# Mutating a helical minibinder against a lipocalin-like protein

The target is a lipocalin-like protein from Streptosporangiales, and the sequence used here may represent one domain of it. Its partner is a helical minibinder of 92 residues.

Target sequence: MTGVTGSWVHSFEEDTETTAVYRAAGHPFPVSRRLRRELEFRPDGTFVERGPGPDDWPRETRGRWASPEPGRVDVTFPDRPEAPTRITVVSVEPGVLTIAK

Starting binder: SKQIEEDIKMVRDLMRLARKEKDKDLHIDLYVIERGYVLQGKTAEEAQERFFRELGGIDEPEKKVKKLKKKFGSKDAERFLRILEKVKKKLQ

Predicted structure:
Amino acid sequence: MTGVTGSWVHSFEEDTETTAVYRAAGHPFPVSRRLRRELEFRPDGTFVERGPGPDDWPRETRGRWASPEPGRVDVTFPDRPEAPTRITVVSVEPGVLTIAK
Amino acid sequence: SKQIEEDIKMVRDLMRLARKEKDKDLHIDLYVIERGYVLQGKTAEEAQERFFRELGGIDEPEKKVKKLKKKFGSKDAERFLRILEKVKKKLQ
């Protein structure tokens, strides 16, 4: 069972050229003024994202998510319902979500 | 905890004032402090202490929050500054 449900915070210190690493809430992140992207996948299909907006202010955006097959998460937003964003999941382990860049 | 919820409200109210004043740098500092409360369950004192111990630069945010206190009569700014005085003593 591959479960991406929960709240995940970008641990950009652990990124590679091809992967982005996220840690569960509660992880002891180093303090940084570089804003960390946050991804929340709710069991009811709600997706919440926090992070730097286009104007570099922190922004929260809400949408919907579904996982049509293992390793794939599709996210849609109300303002662009015909243009889903794909998140390719490399791995999910206790407290660690790794996605493809 | 009730204290953590009150600390979150205090910082979020200050973030709102910083945004109203279009002070992005202060807003980001407060946002990072606020995420320490929300994500790690820290009190305002613990979150401020960690933020300034690791990043330094306490004088500029302090000056800006003093301006918010003066301009808006903000009790949240006043409480934030009282906590910051305790933090400054710990960082000496």

The target's site combines strands and loops. A loop stretch from Ala25 to Leu35 includes Val31 and Arg33, while strands supply Val9, Glu38, Arg50, Trp57 and Pro58. The binder meets this surface mainly with its second and third helices.

All structures here are predictions, and all outcomes are computed from them, not measured. Each variant is made from, and compared with, the working design, meaning the best so far. Mutations are always in the binder, and the target's residues are identified as such.

## 1. Arg50 to Lys

The binder's Arg50, in helix 3, hydrogen-bonds to the backbone of target Phe29 and lies against target Val31. With lysine there, predicted affinity falls, and the starting design stays. Lys50 only grazes target Pro28, although the binder's Ile28 now leans on target Arg33. The charge is unchanged, so arginine's reach and broad hydrogen-bonding group probably matter.

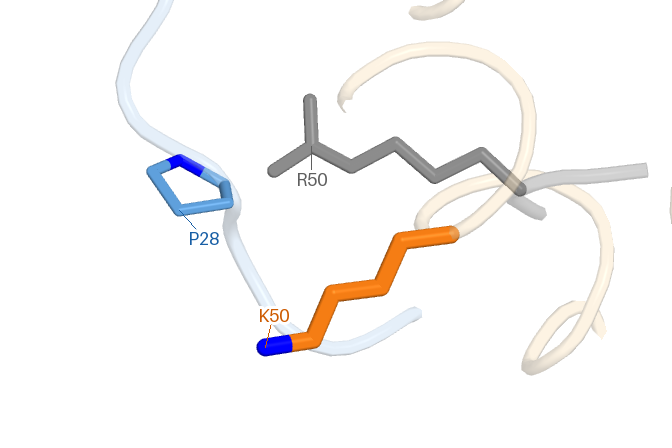
Arg50 to Lys near target Pro28, with the old binder overlaid on the new pose; in the close-ups, old side chains are gray, new ones orange and target residues blue. Here and below, any dashes link polar atoms that lie close in one sampled model; the description keeps to bonds found in a majority of the models.

## 2. Leu39 to Gln

Leu39, in helix 2, rests on target Val9 and shares a backbone hydrogen bond with target Gly26. The glutamine variant scores far below the working design and is dropped. It has no reliable modelled pose, so its contacts are unknown. A polar amide plausibly makes a poor partner for valine.

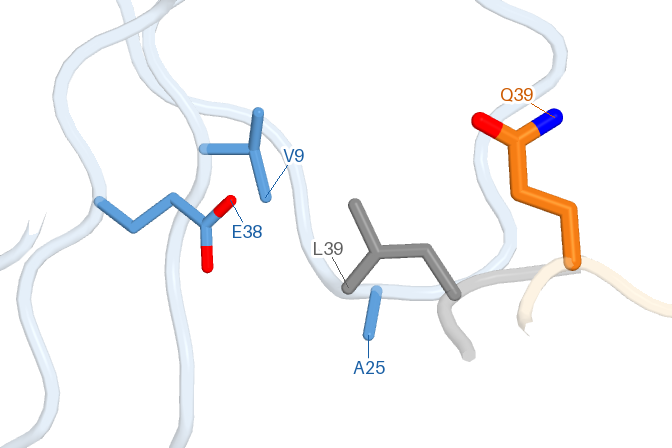
Leu39 to Gln, overlaid on the earlier pose, with target Val9, Ala25 and Glu38.

## 3. Lys24 to Gln, Arg35 to Leu, Arg50 to Met, Glu54 to Leu

In helix 2, Lys24 lies against target Trp57, and Arg35 forms a salt bridge with target Glu38 while contacting the like-charged target Arg50. In helix 3, the binder's Arg50 and Glu54 touch target Val31, the former also bonding to the target's backbone.

Predicted affinity falls sharply, and no dependable complex emerges. Removing both arginines' polar groups is a possible cause, but the four discarded mutations cannot be judged separately.

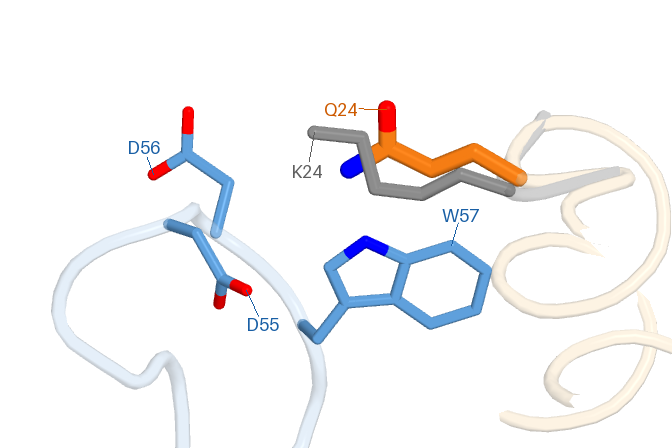
Lys24 to Gln beside target Asp55, Asp56 and Trp57.

## 4. Asp29 to Glu, Tyr31 to Ile, Leu39 to Tyr, Arg50 to Leu

Asp29 pairs with target Arg33, and Tyr31 covers target Leu35 and Pro58, both from helix 2. Leu39 meets target Val9, and the binder's Arg50 holds the backbone of target Phe29.

This variant is far inferior by the score and is set aside. Its placement is uncertain, and with side-chain shape altered at four interface positions, no single mutation can be blamed.

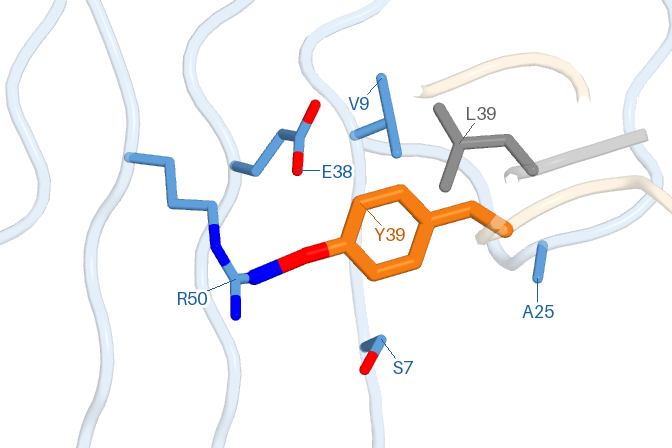
Leu39 to Tyr among target Ser7, Val9, Ala25, Glu38 and Arg50.

## 5. Ile28 to Ser

Ile28, in helix 2, only brushes target Arg33, Leu35, Asp56 and Pro58. The serine variant is expected to be a much weaker binder, so isoleucine stays. Ser28 keeps faint contact with target Leu35 and Pro58. Isoleucine may fill a hollow that a small polar group leaves empty.

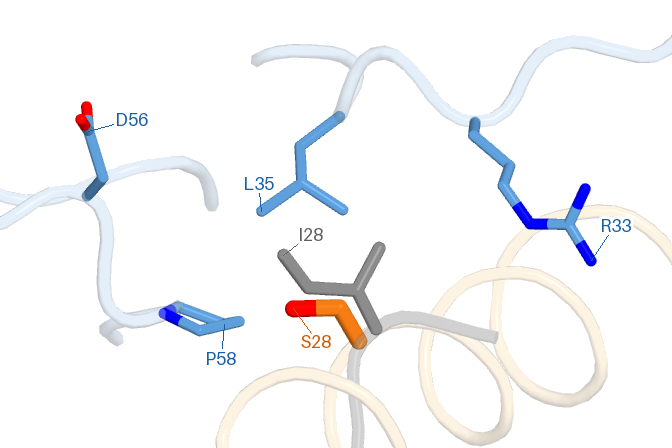
Ile28 to Ser with target Arg33, Leu35, Asp56 and Pro58.

## 6. Ile28 to Phe

The same lightly contacting isoleucine now becomes phenylalanine. This variant scores far below the working design, which is retained. No trustworthy pose is found. Since both a smaller polar residue and a larger nonpolar one fare badly, the position probably requires a particular size and shape.

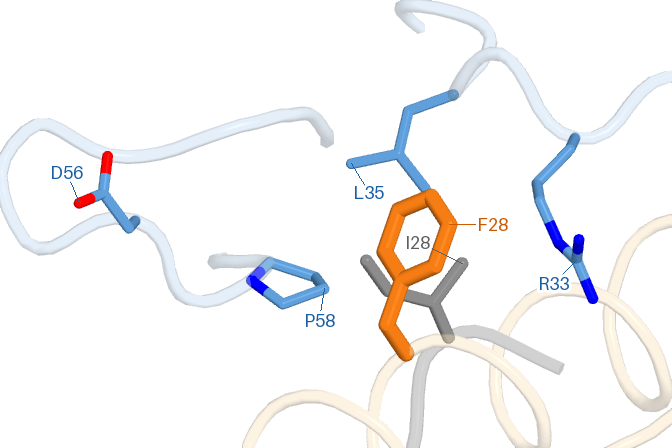
Ile28 to Phe with target Arg33, Leu35, Asp56 and Pro58.

## 7. Lys24 to Leu, Leu39 to Glu, Arg50 to Asn, Leu55 to Phe

Lys24 touches target Trp57, Leu39 touches target Val9, and the binder's Arg50 bonds to the target's loop. Leu55, in helix 3, sits against target Val31 and Arg33.

Predicted affinity drops steeply, the binder cannot be placed with confidence, and the set is rejected. Positions 39 and 50 have each proved sensitive alone, which makes them suspects without clearing the others.

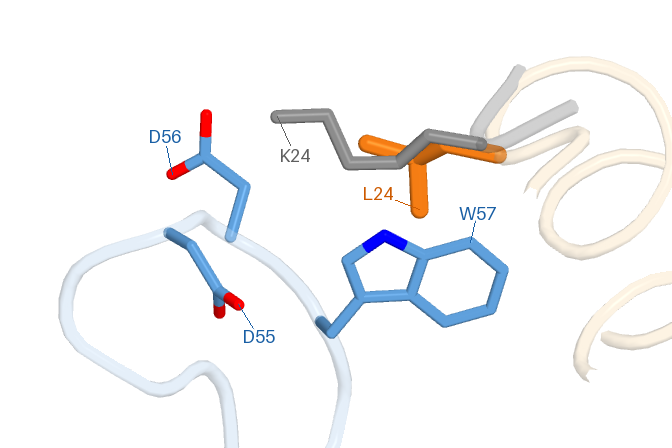
Lys24 to Leu beside target Asp55, Asp56 and Trp57.

## 8. Arg35 to Gln

The binder's Arg35 bridges to target Glu38 while lying close to the positive target Arg50. The glutamine variant is inferior by the score and is not kept.

The binder shifts, and Gln35 now contacts target Val31 and bonds to the backbone of target Ser32. The binder's Arg19 gains contact with target Pro58 and its Ile28 with target Arg33. However, Tyr31 leaves that proline, and Leu39 loses target Val9 and Gly26. The salt bridge appears to set the binder's position and to outweigh any nearby repulsion.

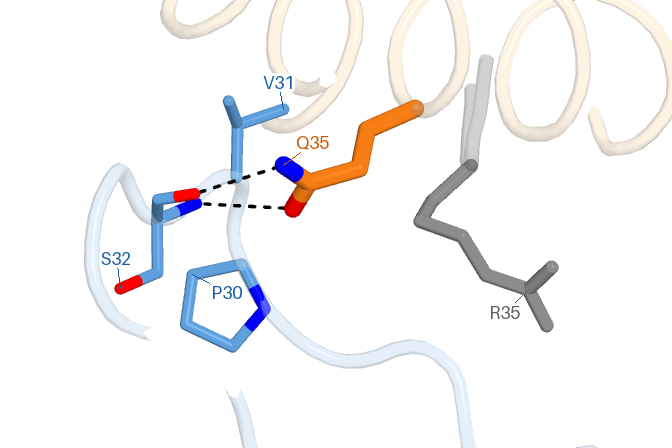
Arg35 to Gln with target Pro30, Val31 and Ser32, the old binder overlaid on the new pose.

## 9. Lys24 to Ile

Lys24 lies along the ring of target Trp57. With isoleucine, predicted affinity is essentially unchanged, and lysine stays. Ile24 contacts both target Trp57 and Asp56, suggesting that a hydrocarbon surface serves here with or without a charge.

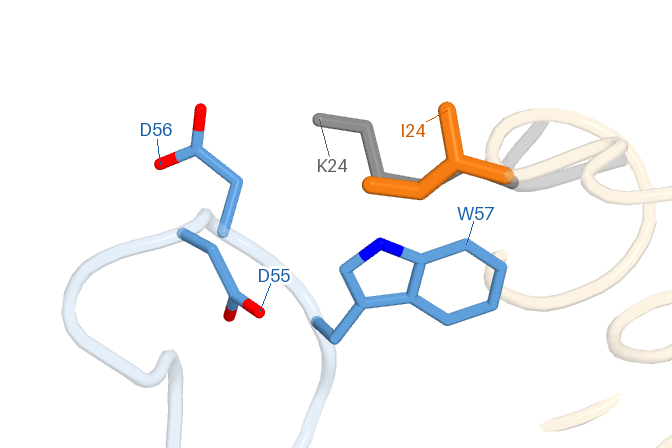
Lys24 to Ile beside target Asp55, Asp56 and Trp57.

## 10. Asp13 to Asn

Asp13, in helix 1, has no persistent contact with the target. The asparagine variant scores above the starting design and becomes the working design. Asn13 also stays clear of the target, so contacts do not explain the gain. Removing a negative charge might act on the binder's fold or overall electrostatics.

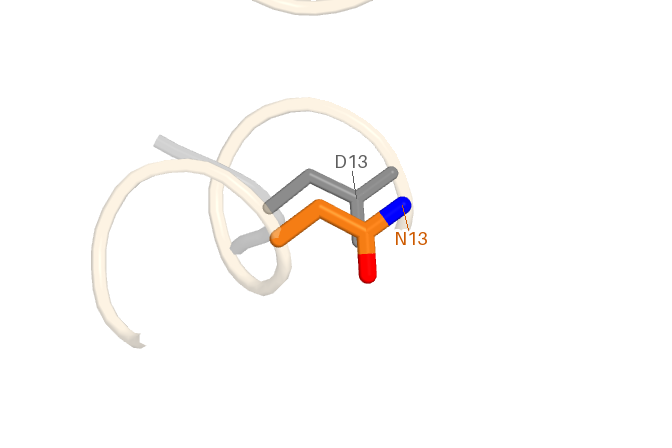
Asp13 to Asn, with no target residue near enough to draw.

## 11. Gly36 to Ala, Gln40 to Lys, Gln48 to Ala, Pro61 to Phe

Gln40, in helix 2, hydrogen-bonds to the backbone of target His27. Gly36, Gln48 and Pro61, in helices 2, 3 and 4 respectively, make no lasting target contact. Predicted affinity rises, and all four mutations are carried forward.

Lys40 only skims target Ala25, and the other three remain out of contact. The backbones of the binder's Leu55 and Gly56 gain hydrogen bonds to target Arg33. Meanwhile, its Leu39 loses target Val9 and its Arg50 loses the bond to target Phe29. Alanine favors helices and may steady the binder, but the credit belongs to the set.

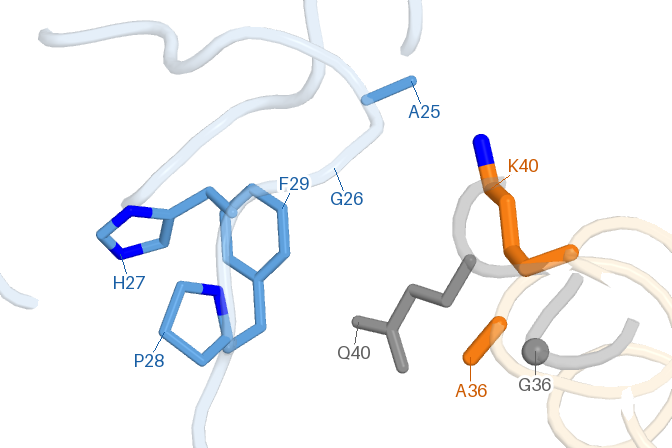
Gln40 to Lys and Gly36 to Ala near the target loop from Ala25 to Phe29.

## 12. His27 to Ala

The binder's His27, in helix 2, rests against target Trp57 and Pro58. The alanine variant scores level with the working design and is not adopted. Ala27 retains only the tryptophan contact. New hydrogen bonds, from the binder's Arg19 and Tyr31 to the backbones of target Pro58 and Gly51 respectively, may compensate for the missing ring.

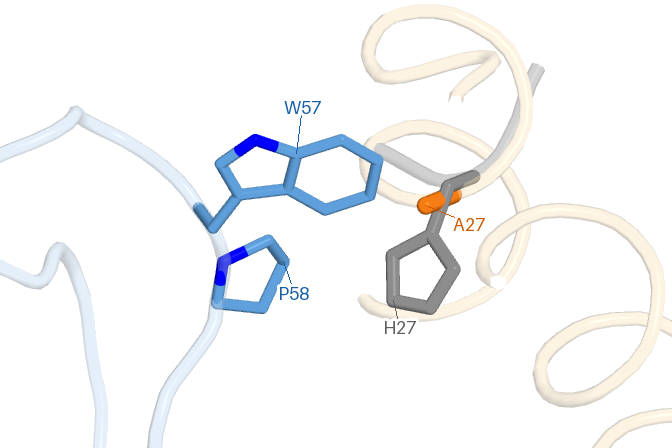
His27 to Ala beside target Trp57 and Pro58.

## 13. Glu85 to Lys

Glu85 sits in helix 5, clear of the target. Reversing its charge leaves predicted affinity about the same, and the working design stands. Lys85 makes no stable contact either. Adding net positive charge therefore does not seem to help by itself.

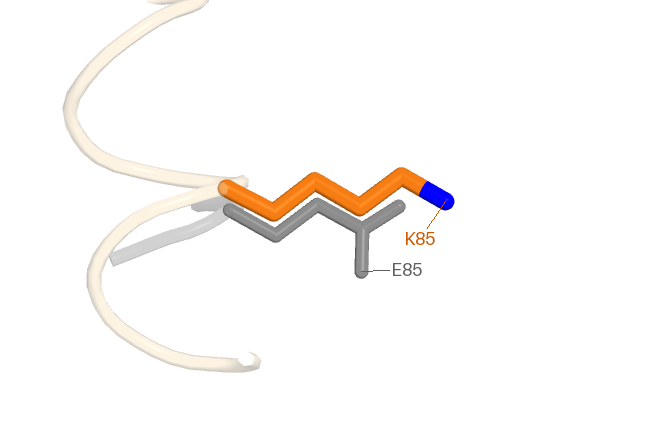
Glu85 to Lys, with no target residue near enough to draw.

## 14. Tyr31 to Phe

The binder's Tyr31 lays its ring against target Leu35 and Pro58. The phenylalanine variant is expected to be a far weaker binder and is discarded. Phe31 keeps both contacts, so they do not account for the loss. The missing hydroxyl may have a polar role, as its bond to target Gly51 in variant 12 suggests, though that bond is not established in the working design.

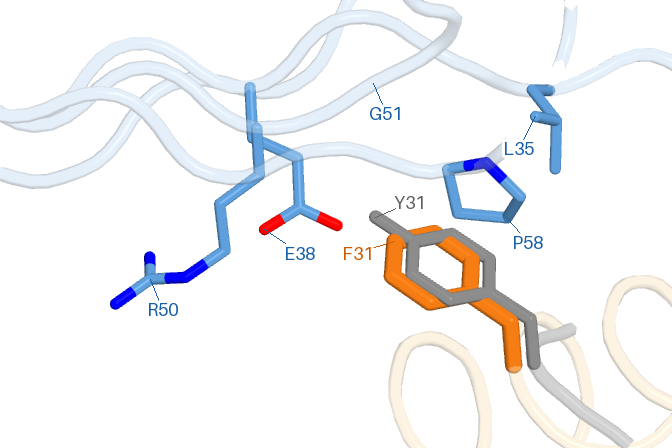
Tyr31 to Phe among target Leu35, Glu38, Arg50, Gly51 and Pro58.

## 15. Tyr37 to Met

Tyr37, in helix 2, has only glancing contact with target Val31. The methionine variant is superior by the score and becomes the working design.

Met37 itself has no regular target contact. Elsewhere in the binder, Leu39 settles against target Ala25, Lys40 bonds to the backbone of target His27, and Arg50 recovers its bond to target Phe29, while Lys24 loses a contact with target Asp56. A slimmer, flexible side chain may let the helices sit better against the loop.

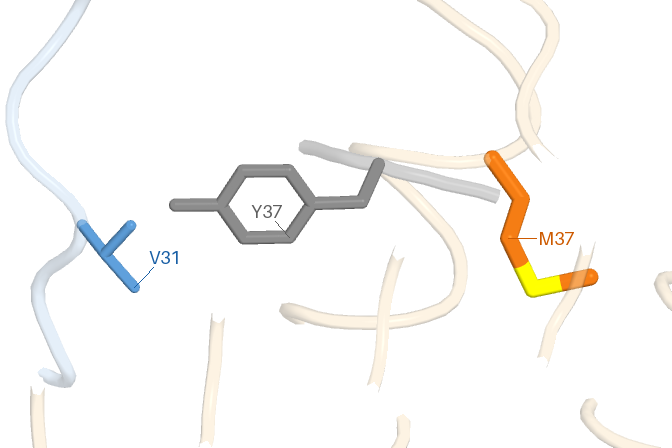
Tyr37 to Met near target Val31.

## 16. His27 to Ile, Ile28 to His, Arg35 to His, Phe51 to Asp

The binder's His27 contacts target Trp57 and Pro58, its Ile28 now rests on that proline, and its Arg35 pairs with target Glu38. Phe51, in helix 3, covers target Val31 and Arg33.

Predicted affinity falls heavily, no credible pose remains, and the variant is dropped. It alters two sensitive positions, 28 and 35, and replaces an interface ring with a charge. Any of these could contribute.

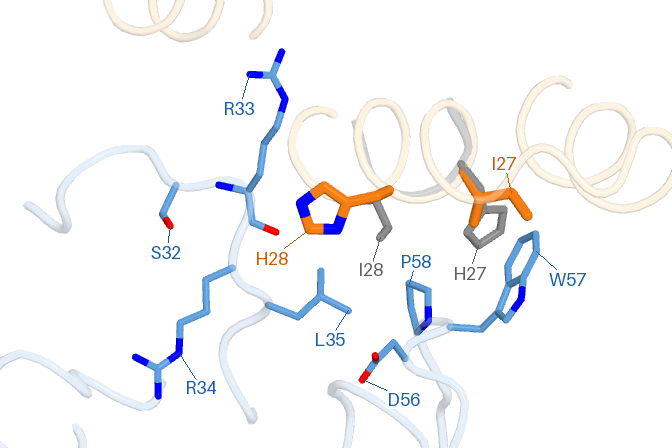
Ile28 to His and His27 to Ile, overlaid on the earlier pose, with target Ser32 to Leu35 and Asp56 to Pro58.

## 17. Lys40 to Leu

Lys40 hydrogen-bonds to the backbone of target His27. The leucine variant is comparable by the score, so lysine remains. Leu40 lies against target Gly26 instead, apparently trading a polar contact for a nonpolar one of similar value.

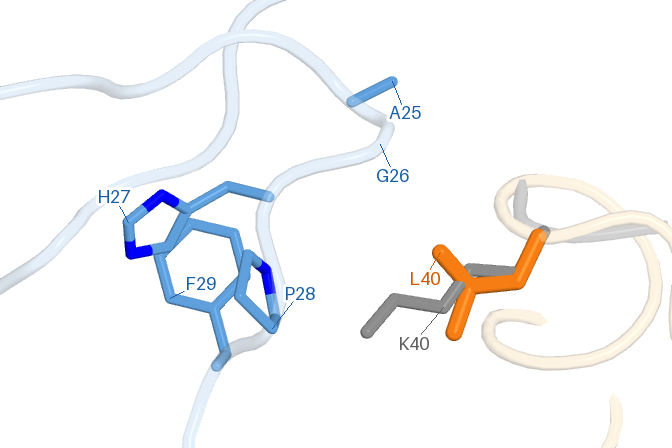
Lys40 to Leu beside the target loop from Ala25 to Phe29.

## 18. Arg19 to Lys

Arg19 reaches from helix 1 to target Trp57. With lysine, predicted affinity holds steady, and the mutation is not taken up. Lys19 makes the same contact, so either long, positive side chain seems to suit the aromatic ring.

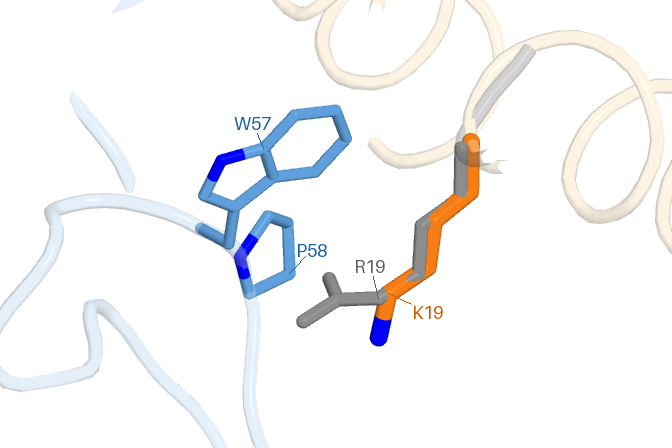
Arg19 to Lys beside target Trp57 and Pro58.

## 19. Gly56 to Asp

The binder's Gly56, in the loop after helix 3, bonds through its backbone to target Arg33. The aspartate variant scores about the same, and glycine is retained. Asp56 preserves the bond, as is reasonable for a main-chain interaction, but forms no salt bridge.

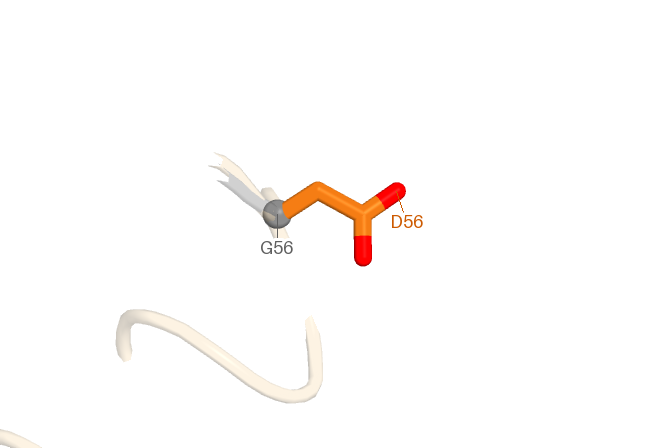
Gly56 to Asp, with no target residue near enough to draw.

## The final design

The best design is variant 15, which scores far above the start and has a confidently predicted interface. It carries Asp13 to Asn, Gly36 to Ala, Tyr37 to Met, Gln40 to Lys, Gln48 to Ala and Pro61 to Phe. Of these, only Lys40 makes steady contact with the target.

Final binder: SKQIEEDIKMVRNLMRLARKEKDKDLHIDLYVIERAMVLKGKTAEEAAERFFRELGGIDEFEKKVKKLKKKFGSKDAERFLRILEKVKKKLQ

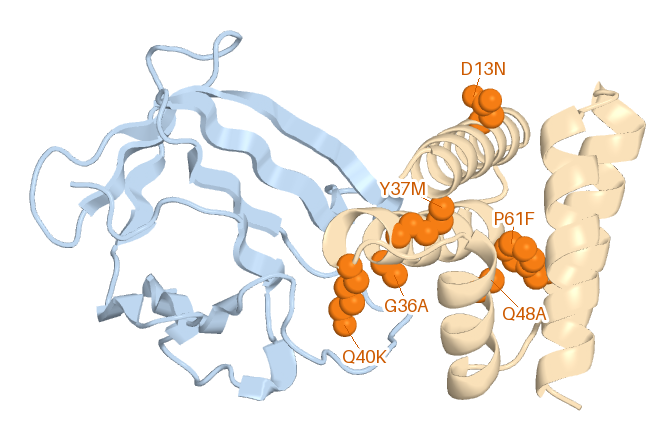
The whole final complex, with the target pale blue, the binder pale orange and side chains that differ from the start as orange spheres.

## What the target wants from a binder

On binder helix 2, the predictions favor isoleucine at 28 against target Pro58, tyrosine at 31 over target Leu35 and Pro58, arginine at 35 for target Glu38, and leucine at 39 near target Ala25. On helix 3, they favor arginine at 50 to reach the backbone of target Phe29. The binder's Asp29 pairs with target Arg33, and its Phe51, Glu54 and Leu55 gather around target Val31, but none of these four is tested alone.

Binder positions 19, 24 and 27, around target Trp57, each accept the single substitution tried, as do 40, 56 and 85. The computed gains come largely from positions with little direct contact, which makes these worth exploring.

The predictions argue against serine or phenylalanine at 28, loss of the hydroxyl at 31, glutamine at 35 or 39, lysine at 50, and replacing several of the main interface residues at once.